# Side-chain swaps in a nanobody directed at an ABM domain-containing protein

The target was an ABM domain-containing protein from Methanosarcinaceae.

Target sequence: MTIRVVAKNQVKPEKVQEFMGLCKNLVEETLKEEGCIEYGVYQELENPEALTMLEEWKDESSLDEHLKSNHFREIFPLLSECLEKETEISICRKKL

Starting nanobody (numbered sequentially, like the target): EVQLVESGGGLVQAGGSLRLSCVASGIRLSEYHAAWYRQPPGNERDWVATIGRRGPDYADSVKGRFTVSRDNAKNTLYLQMNSLEPEDTATYYCWDYGGTIWGQGTLVTVSS

Backbone model:
Amino acid sequence: MTIRVVAKNQVKPEKVQEFMGLCKNLVEETLKEEGCIEYGVYQELENPEALTMLEEWKDESSLDEHLKSNHFREIFPLLSECLEKETEISICRKKL
Amino acid sequence: EVQLVESGGGLVQAGGSLRLSCVASGIRLSEYHAAWYRQPPGNERDWVATIGRRGPDYADSVKGRFTVSRDNAKNTLYLQMNSLEPEDTATYYCWDYGGTIWGQGTLVTVSS
């Protein structure tokens, strides 16, 4: 069963460009991973500072390998510096 | 209300040891990824060690000298640093995937 990750970020207005730049590199490298089914960053139409990562992974092992990857370890924590508040992360098993 | 607080830094002689702690409040430390990074003076932040569901992983520069661990009852991440070298001088930060936040850091200075 696949794993869906929804990571909702509220980005500081002055940091949105920096956040998207970091995300571009993260997405590019992540899509090369064997177990990555989907990985993208989505901006809310009415709130341009609200940016959500929608991810899908083959299994829990694939997510674990992603979280140990160089591109994750180097880039994802830098995204934290762009945030107004902590990311809301839901890690879900697909049921339907 | 969600925060990570690092402690245990200080001045130590080369060859010495320190144990760093990172206490999380307002969240539970992630079972998937809780990590230590360090920022040497005037340099960018570097990854040091991570503990996840399948155990720890380390940067090559610290492997064999540093040990990351966690105590889930205390919601605390640890970094045991042995055989310290002047190149280990940095501010050490914890980072947690579940909250995607940084702590404020604890300074480690290793004198020769």
């Amino acid at each position: 069963m696949t794993i869906r990750v929804v990571a909702k970020n509220q980005v500081k207005p002055e940091k949105v460009q920096e956040f998207m730049g970091l995300c571009k590199n993260l997405v590019e490298e992540t899509l090369k991973e064997e177990g990555c089914i989907e990985y993208g960053v989505y901006q809310e139409l009415e709130n341009p500072e609200a940016l959500t990562m929608l991810e899908e992974w083959k299994d829990e092992s694939s997510l674990d390998e992603h979280l140990k990857s160089n591109h994750f370890r180097e880039i994802f924590p830098l995204l934290s510096e762009c945030l107004e508040k902590e990311t809301e992360i839901s890690i879900c098993r697909k049921k339907l | 209300e969600v925060q990570l607080v690092e402690s245990g830094g200080g001045l130590v002689q080369a060859g010495g040891s320190l144990r760093l702690s990172c206490v999380a409040s307002g969240i539970r430390l992630s079972e998937y990824h809780a990590a230590w990074y360090r920022q040497p003076p005037g340099n960018e932040r570097d990854w040091v060690a991570t503990i996840g569901r399948r155990g720890p992983d380390y940067a090559d520069s610290v492997k064999g000298r540093f040990t990351v661990s966690r105590d889930n009852a205390k919601n605390t991440l640890y970094l045991q640093m042995n055989s310290l070298e002047p190149e280990d001088t940095a501010t050490y930060y914890c980072w947690d995937y579940g909250g995607t936040i940084w702590g404020q850091g604890t300074l480690v200075t290793v004198s020769s």

All structures and effects on binding reported here were computed, and none was measured by experiment.

## 1. G99S

G99, in the binder's CDR3, only grazed target loop residues E86 and T87. With G99S in the sequence, predicted affinity was essentially unchanged. Serine made the same marginal contacts, suggesting that a small side chain fitted but added nothing. The starting design remained the incumbent, the best design so far.

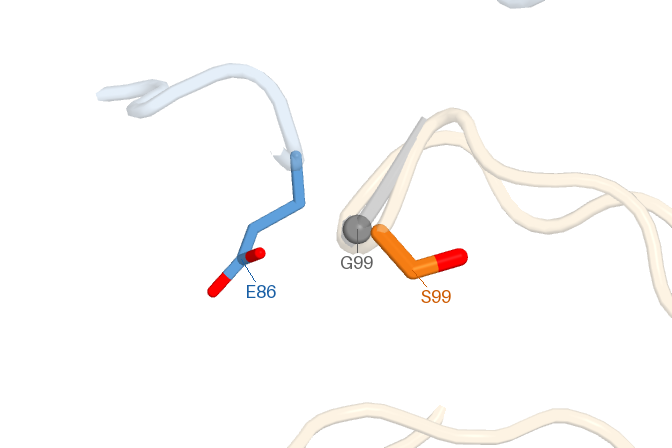
G99S beside target E86, with the old side chain in gray, the new one in orange and target residues in blue. Only one of the repeated predictions is pictured each time, with dashes for its possible hydrogen bonds; a bond that most other predictions lack is treated as absent in the text.

## 2. D57Q

Binder D57, in CDR2, formed a salt bridge with R73 on a target helix. The D57Q variant was predicted to bind far worse. It could not be placed reliably on the target and was discarded. Neutral glutamine cannot replace aspartate's charge, so the ion pair was probably an important anchor.

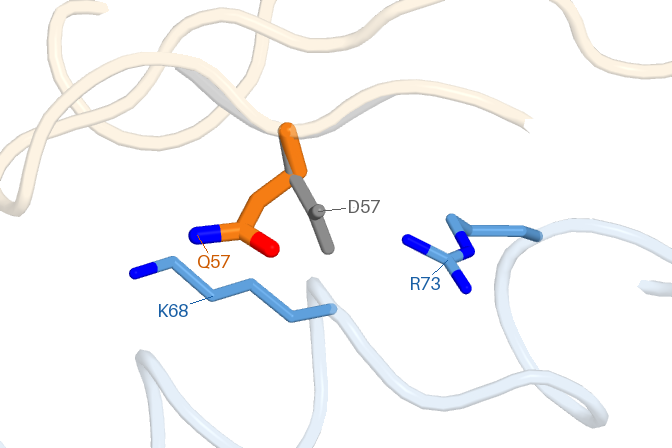
D57Q, laid onto the incumbent's pose, with target K68 and R73.

## 3. G99F

This swap put an aromatic ring at binder G99, at the edge of target E86 and T87. The modelled complex was less tightly bound than the incumbent's. F99 found no stable contact. Binder T100 and W102 gained contacts, but W95 lost its hold on target P77 and S80. The ring may have disturbed CDR3, and it was not kept.

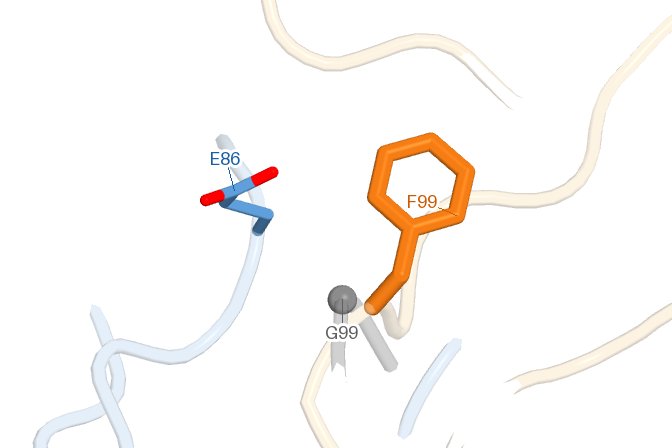
G99F near target E86.

## 4. G99V

Branched valine replaced binder G99, which lay loosely against target E86 and T87. In the prediction, this design underperformed the incumbent. V99 had no persistent partner, and binder W95 again let go of target P77 and S80. With serine tolerated, the position appeared to disfavor bulkier hydrophobic residues. Glycine stayed.

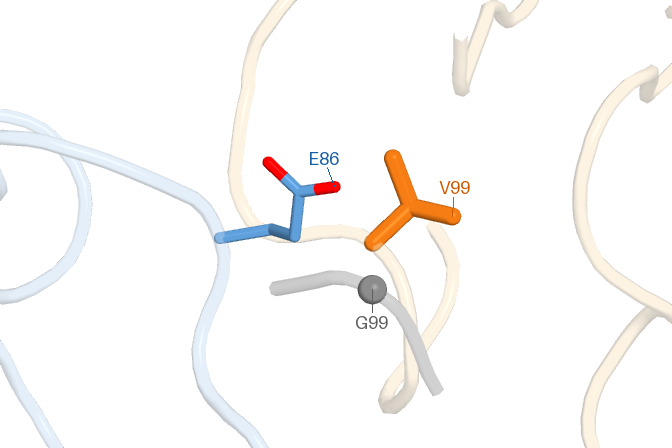
G99V near target E86.

## 5. T50N+Y97F+G99Q

Binder T50, in CDR2, brushed target R73, and G99 brushed E86 and T87. Binder Y97, in CDR3, packed against target L67, F72, F76 and I89. The variant was a weaker predicted binder than the incumbent.

N50 and Q99 made only glancing contacts. F97 kept target L67 and I89 and reached I91, but left F72 and F76, while binder H33 and Y37 lost hydrogen bonds to the target backbone. Poorer coverage of the aromatic residues was a plausible cause, although no swap was isolated. None was retained.

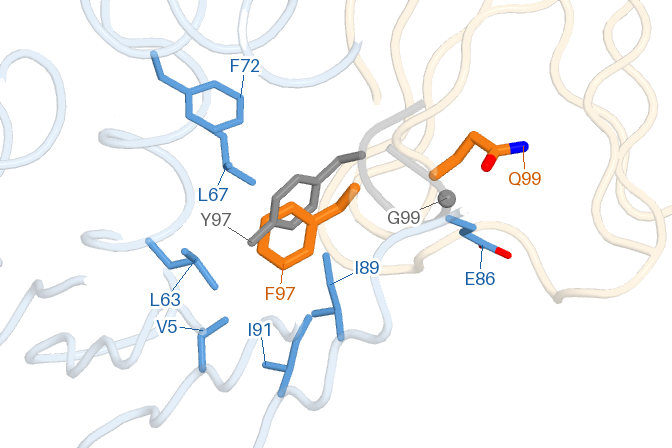
Y97F+G99Q with target V5, L63, L67, F72, E86, I89 and I91.

## 6. W95Y

Binder W95, in CDR3, rested on the target's helical F72, F76 and P77 and hydrogen-bonded to S80. Against the incumbent, the computed binding of W95Y was judged far worse. No trustworthy complex emerged, and the swap was dropped. Tyrosine is also aromatic, but probably lacked the breadth and shape of the indole needed to cover this patch.

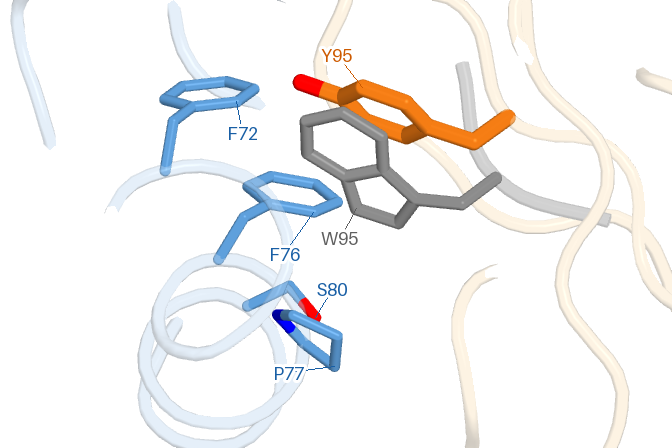
W95Y with target F72, F76, P77 and S80.

## 7. Y97K+G99Q+T100G

Binder Y97 lay on the hydrophobic patch around target L67 and F76, and G99 skimmed E86 and T87. T100 packed on target F76 and T87 and hydrogen-bonded to S80 and T87. With these three CDR3 swaps, expected affinity fell sharply. The model found no dependable binding mode, and the incumbent stood. Placing a charge among hydrophobic residues and removing threonine's side chain could both have hurt, but the effects were not separable.

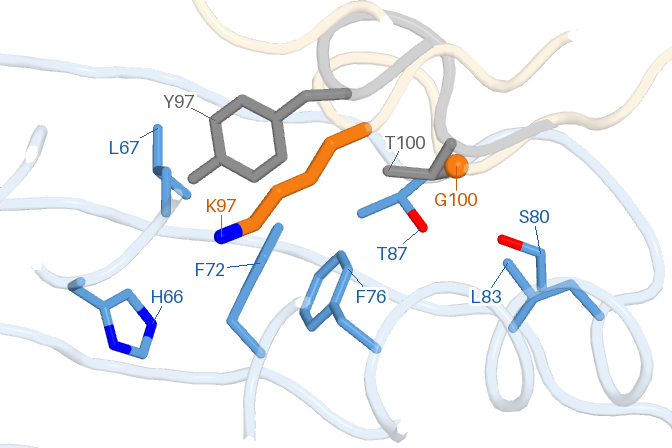
Y97K+T100G, laid onto the incumbent's pose, with target L67, F72, F76, S80, L83 and T87.

## 8. W95E

Glutamate replaced the binder tryptophan that covered target F72, F76 and P77 and bonded to S80. The W95E variant was predicted to bind far worse. Its position on the target was unresolved, and W95 was retained. A carboxylate is costly to bury against nonpolar residues, and the tyrosine result suggested that losing the indole was itself enough to do harm.

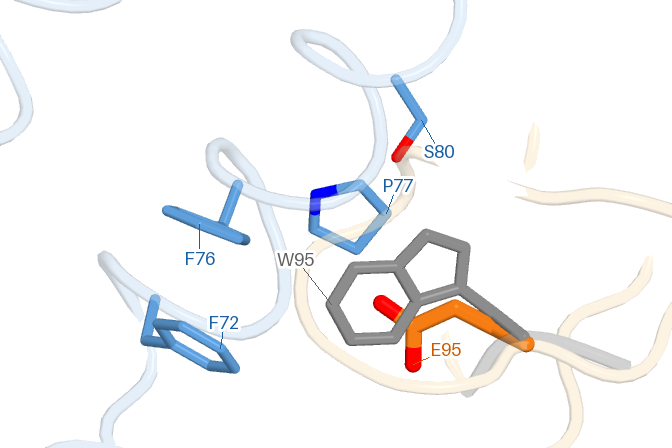
W95E, laid onto the incumbent's pose, with target F72, F76, P77 and S80.

## 9. I101F

Binder I101, in CDR3, packed against target E86. The I101F complex was modelled as less tightly bound than the incumbent's. The ring lay against target E84 and K85 instead, while binder T100 lost its hydrogen bonds to T87 and W95 its bond to S80. The larger residue may have shifted CDR3 along the target loop. Isoleucine was kept.

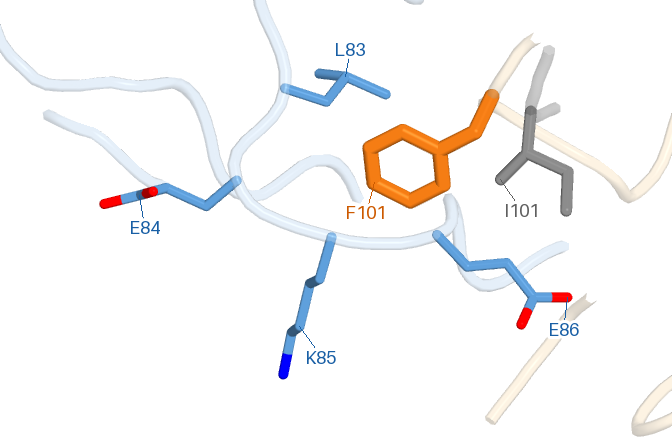
I101F with target L83, E84, K85 and E86.

## 10. G98N

Binder G98, in CDR3, made only slight contact with target T87. By computation, G98N performed like the incumbent. Asparagine remained just as peripheral, and binder R54 stopped packing on target D64. The amide apparently found no useful partner, and the swap was not adopted.

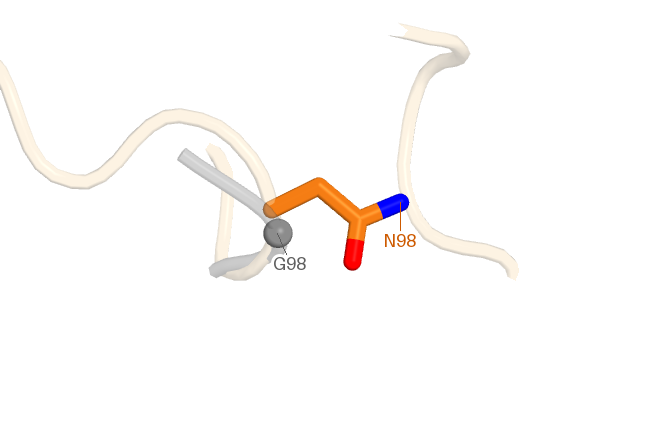
G98N, with no target residue near enough to be drawn.

## 11. T50I

Binder T50 sat at the margin of target R73. The T50I variant was a weaker predicted binder than the incumbent. Isoleucine packed on target K68, and the backbone of binder G55 hydrogen-bonded to that lysine. However, binder H33 lost its bond to the backbone of target L67, and W95 lost P77 and S80. The new contacts seemed to come at the expense of the fit elsewhere, so T50 stayed.

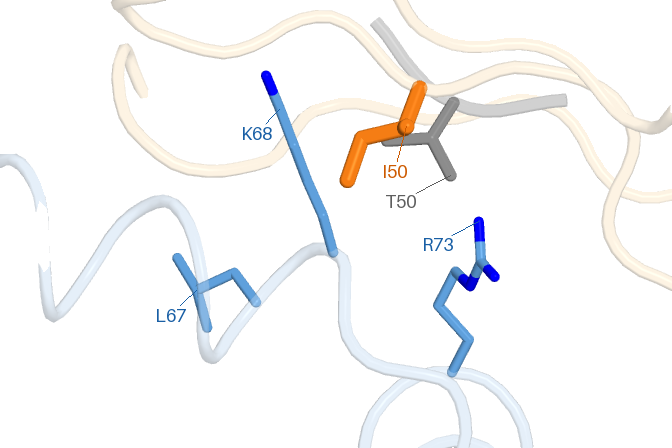
T50I with target L67, K68 and R73.

## 12. H33N+R54T+D57N

Binder H33, in CDR1, packed on target L67 and F72 and bonded to the L67 backbone. R54, in CDR2, engaged target S61, D64 and E65 but lay near the like-charged K68, and D57 paired with R73. The variant's computed binding was judged far worse than the incumbent's.

No credible pose was obtained, and the design was set aside. As with D57Q, the charge facing target R73 was gone. That might have sufficed, leaving the effects of the other two swaps unknown.

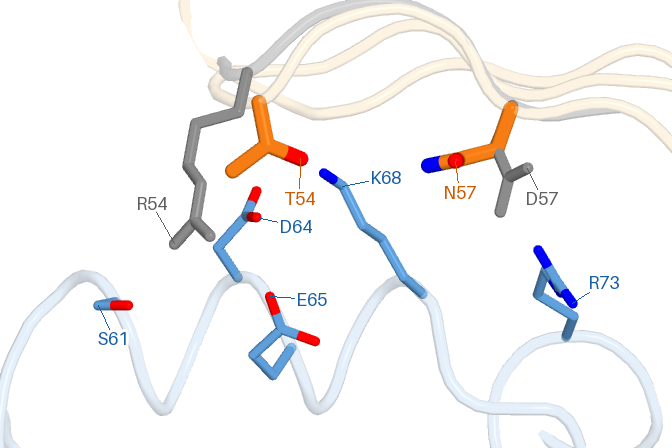
R54T+D57N, laid onto the incumbent's pose, with target S61, D64, E65, K68 and R73.

## 13. Y97W

Binder Y97 reached from the target's helical L67, F72 and F76 to strand residue I89. Once Y97W was introduced, predicted affinity was higher. Tryptophan kept those partners and added V5 and I91 on the target's strands, probably filling the hydrophobic space between helices and sheet more completely. Binder R54 lost its bond to target S61, and T100 shifted its packing from T87 toward S80. This design became the incumbent.

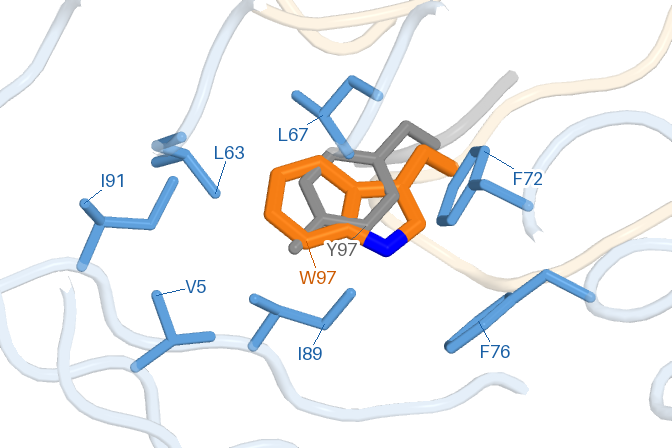
Y97W with target V5, L63, L67, F72, F76, I89 and I91.

## 14. T100N

In the Y97W incumbent, binder T100 packed on target F76, S80 and L83 and hydrogen-bonded to T87 and, through its backbone, to S80. The T100N variant was predicted to bind far better.

Asparagine gave up target L83 and T87, kept the other contacts and hydrogen-bonded to the F76 backbone. Binder W97 also reached target L63. The longer amide may have seated CDR3 more favorably against the helix. Binder Y37 no longer packed on target P77, and W95 lost its bond to S80, which was evidently dispensable here. Y97W+T100N became the incumbent.

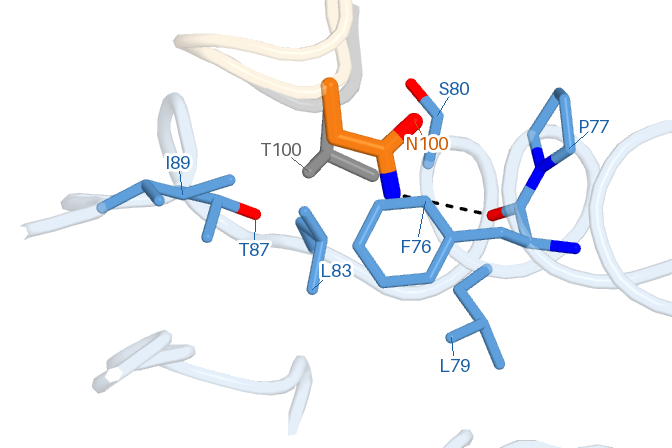
T100N with target F76, P77, L79, S80, L83, T87 and I89.

## 15. G98E

Binder G98 now lay lightly against target T87 and I89. The modelled G98E complex was less tightly bound than the incumbent's. Glutamate packed on target I89 and I91, and no other contacts were lost. Since neutral asparagine had been tolerated earlier, the cost may have come from holding a charge beside hydrophobic residues. The incumbent was unchanged.

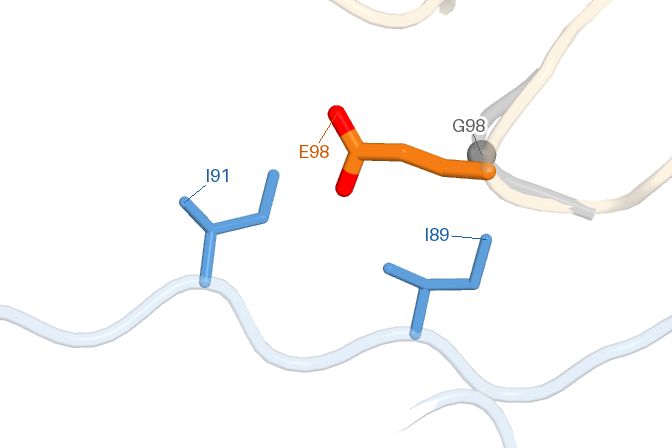
G98E with target I89 and I91.

## 16. H33A+R54S+G98E

In the incumbent, binder H33 contacted target L67 and F72, R54 merely packed on D64, and G98 grazed T87 and I89. In the prediction, this combination outperformed the incumbent.

A33 scarcely reached target L67, S54 hydrogen-bonded to D64 and K68, and E98 again packed on I89 and I91. Serine may have suited the oppositely charged helical pair better than arginine, and alanine may have eased crowding near binder W97. G98E alone had been unfavorable, so the gain presumably involved one or both other swaps, but neither was isolated. All three entered the new incumbent.

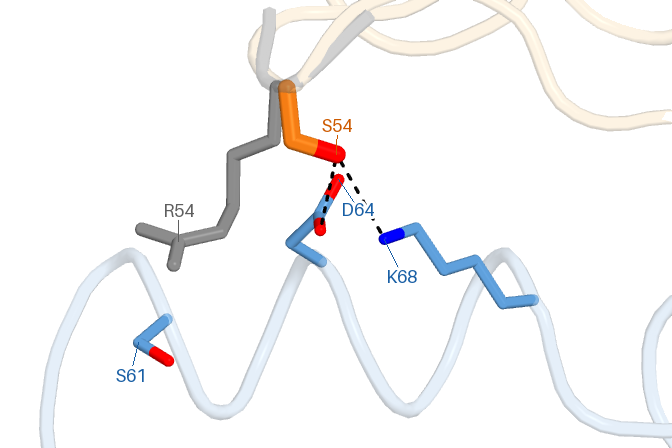
R54S with target S61, D64 and K68.

## 17. S54Q

Binder S54 hydrogen-bonded to both target D64 and K68. The S54Q variant was no different from the incumbent in predicted binding. Glutamine kept the bond to K68 and packed on D64. Binder Y32 and R53 gained contacts with target E60, and Y32 with L67, while E98 lost I89. These changes appeared to balance, and serine was retained.

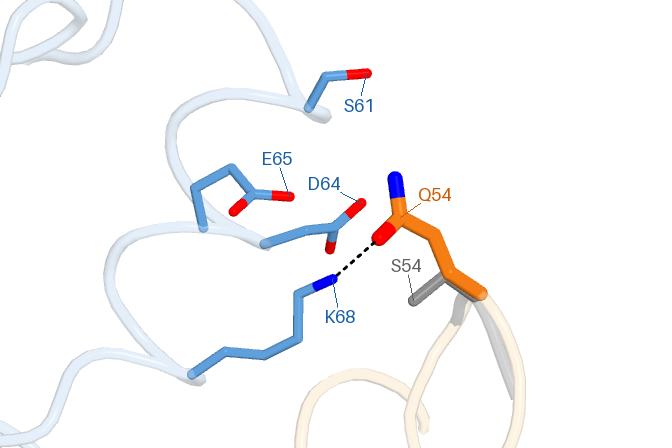
S54Q with target S61, D64, E65 and K68.

## Final design and the target's preferences

The best design was design 16, which carried H33A+R54S+Y97W+G98E+T100N. Its interface was modelled with confidence, and it was predicted to bind far better than the starting nanobody.

Final sequence: EVQLVESGGGLVQAGGSLRLSCVASGIRLSEYAAAWYRQPPGNERDWVATIGRSGPDYADSVKGRFTVSRDNAKNTLYLQMNSLEPEDTATYYCWDWEGNIWGQGTLVTVSS

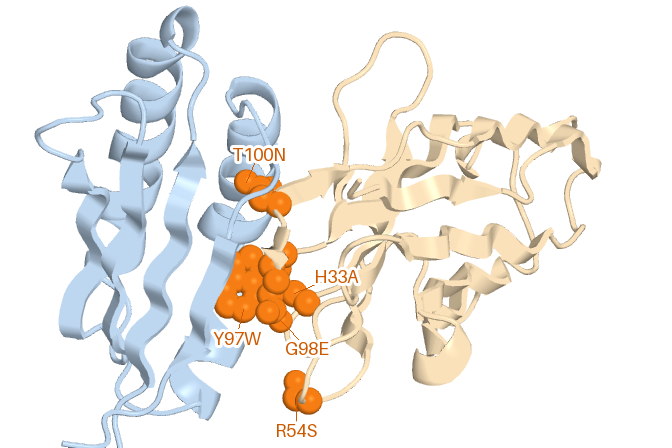
The final complex, with the target in pale blue, the binder in pale orange and side chains that differ from the start as orange spheres.

The predictions favored two tryptophans on the target's hydrophobic surface. Binder W95 covered target F72, F76 and P77, and W97 spanned V5, L63, L67, F72, F76, I89 and I91. Around them, they favored an asparagine at binder position 100, bonded to the backbone of target F76, and an aspartate at 57, paired with target R73. Neutral polar serine or glutamine served equally at binder position 54, facing target D64 and K68. Binder R53 paired with target E60, and framework Y37 and W102 bonded to the target backbone, although these positions were never varied.

The predictions disfavored replacing binder W95, neutralizing D57, or introducing isoleucine at 50 or phenylalanine at 101. Position 99, whose backbone finally bonded to that of target T87, was best left small. A33 and E98 were accepted only as part of a combination, and glutamate at 98 was unfavorable alone, so added contact did not by itself mean stronger predicted binding.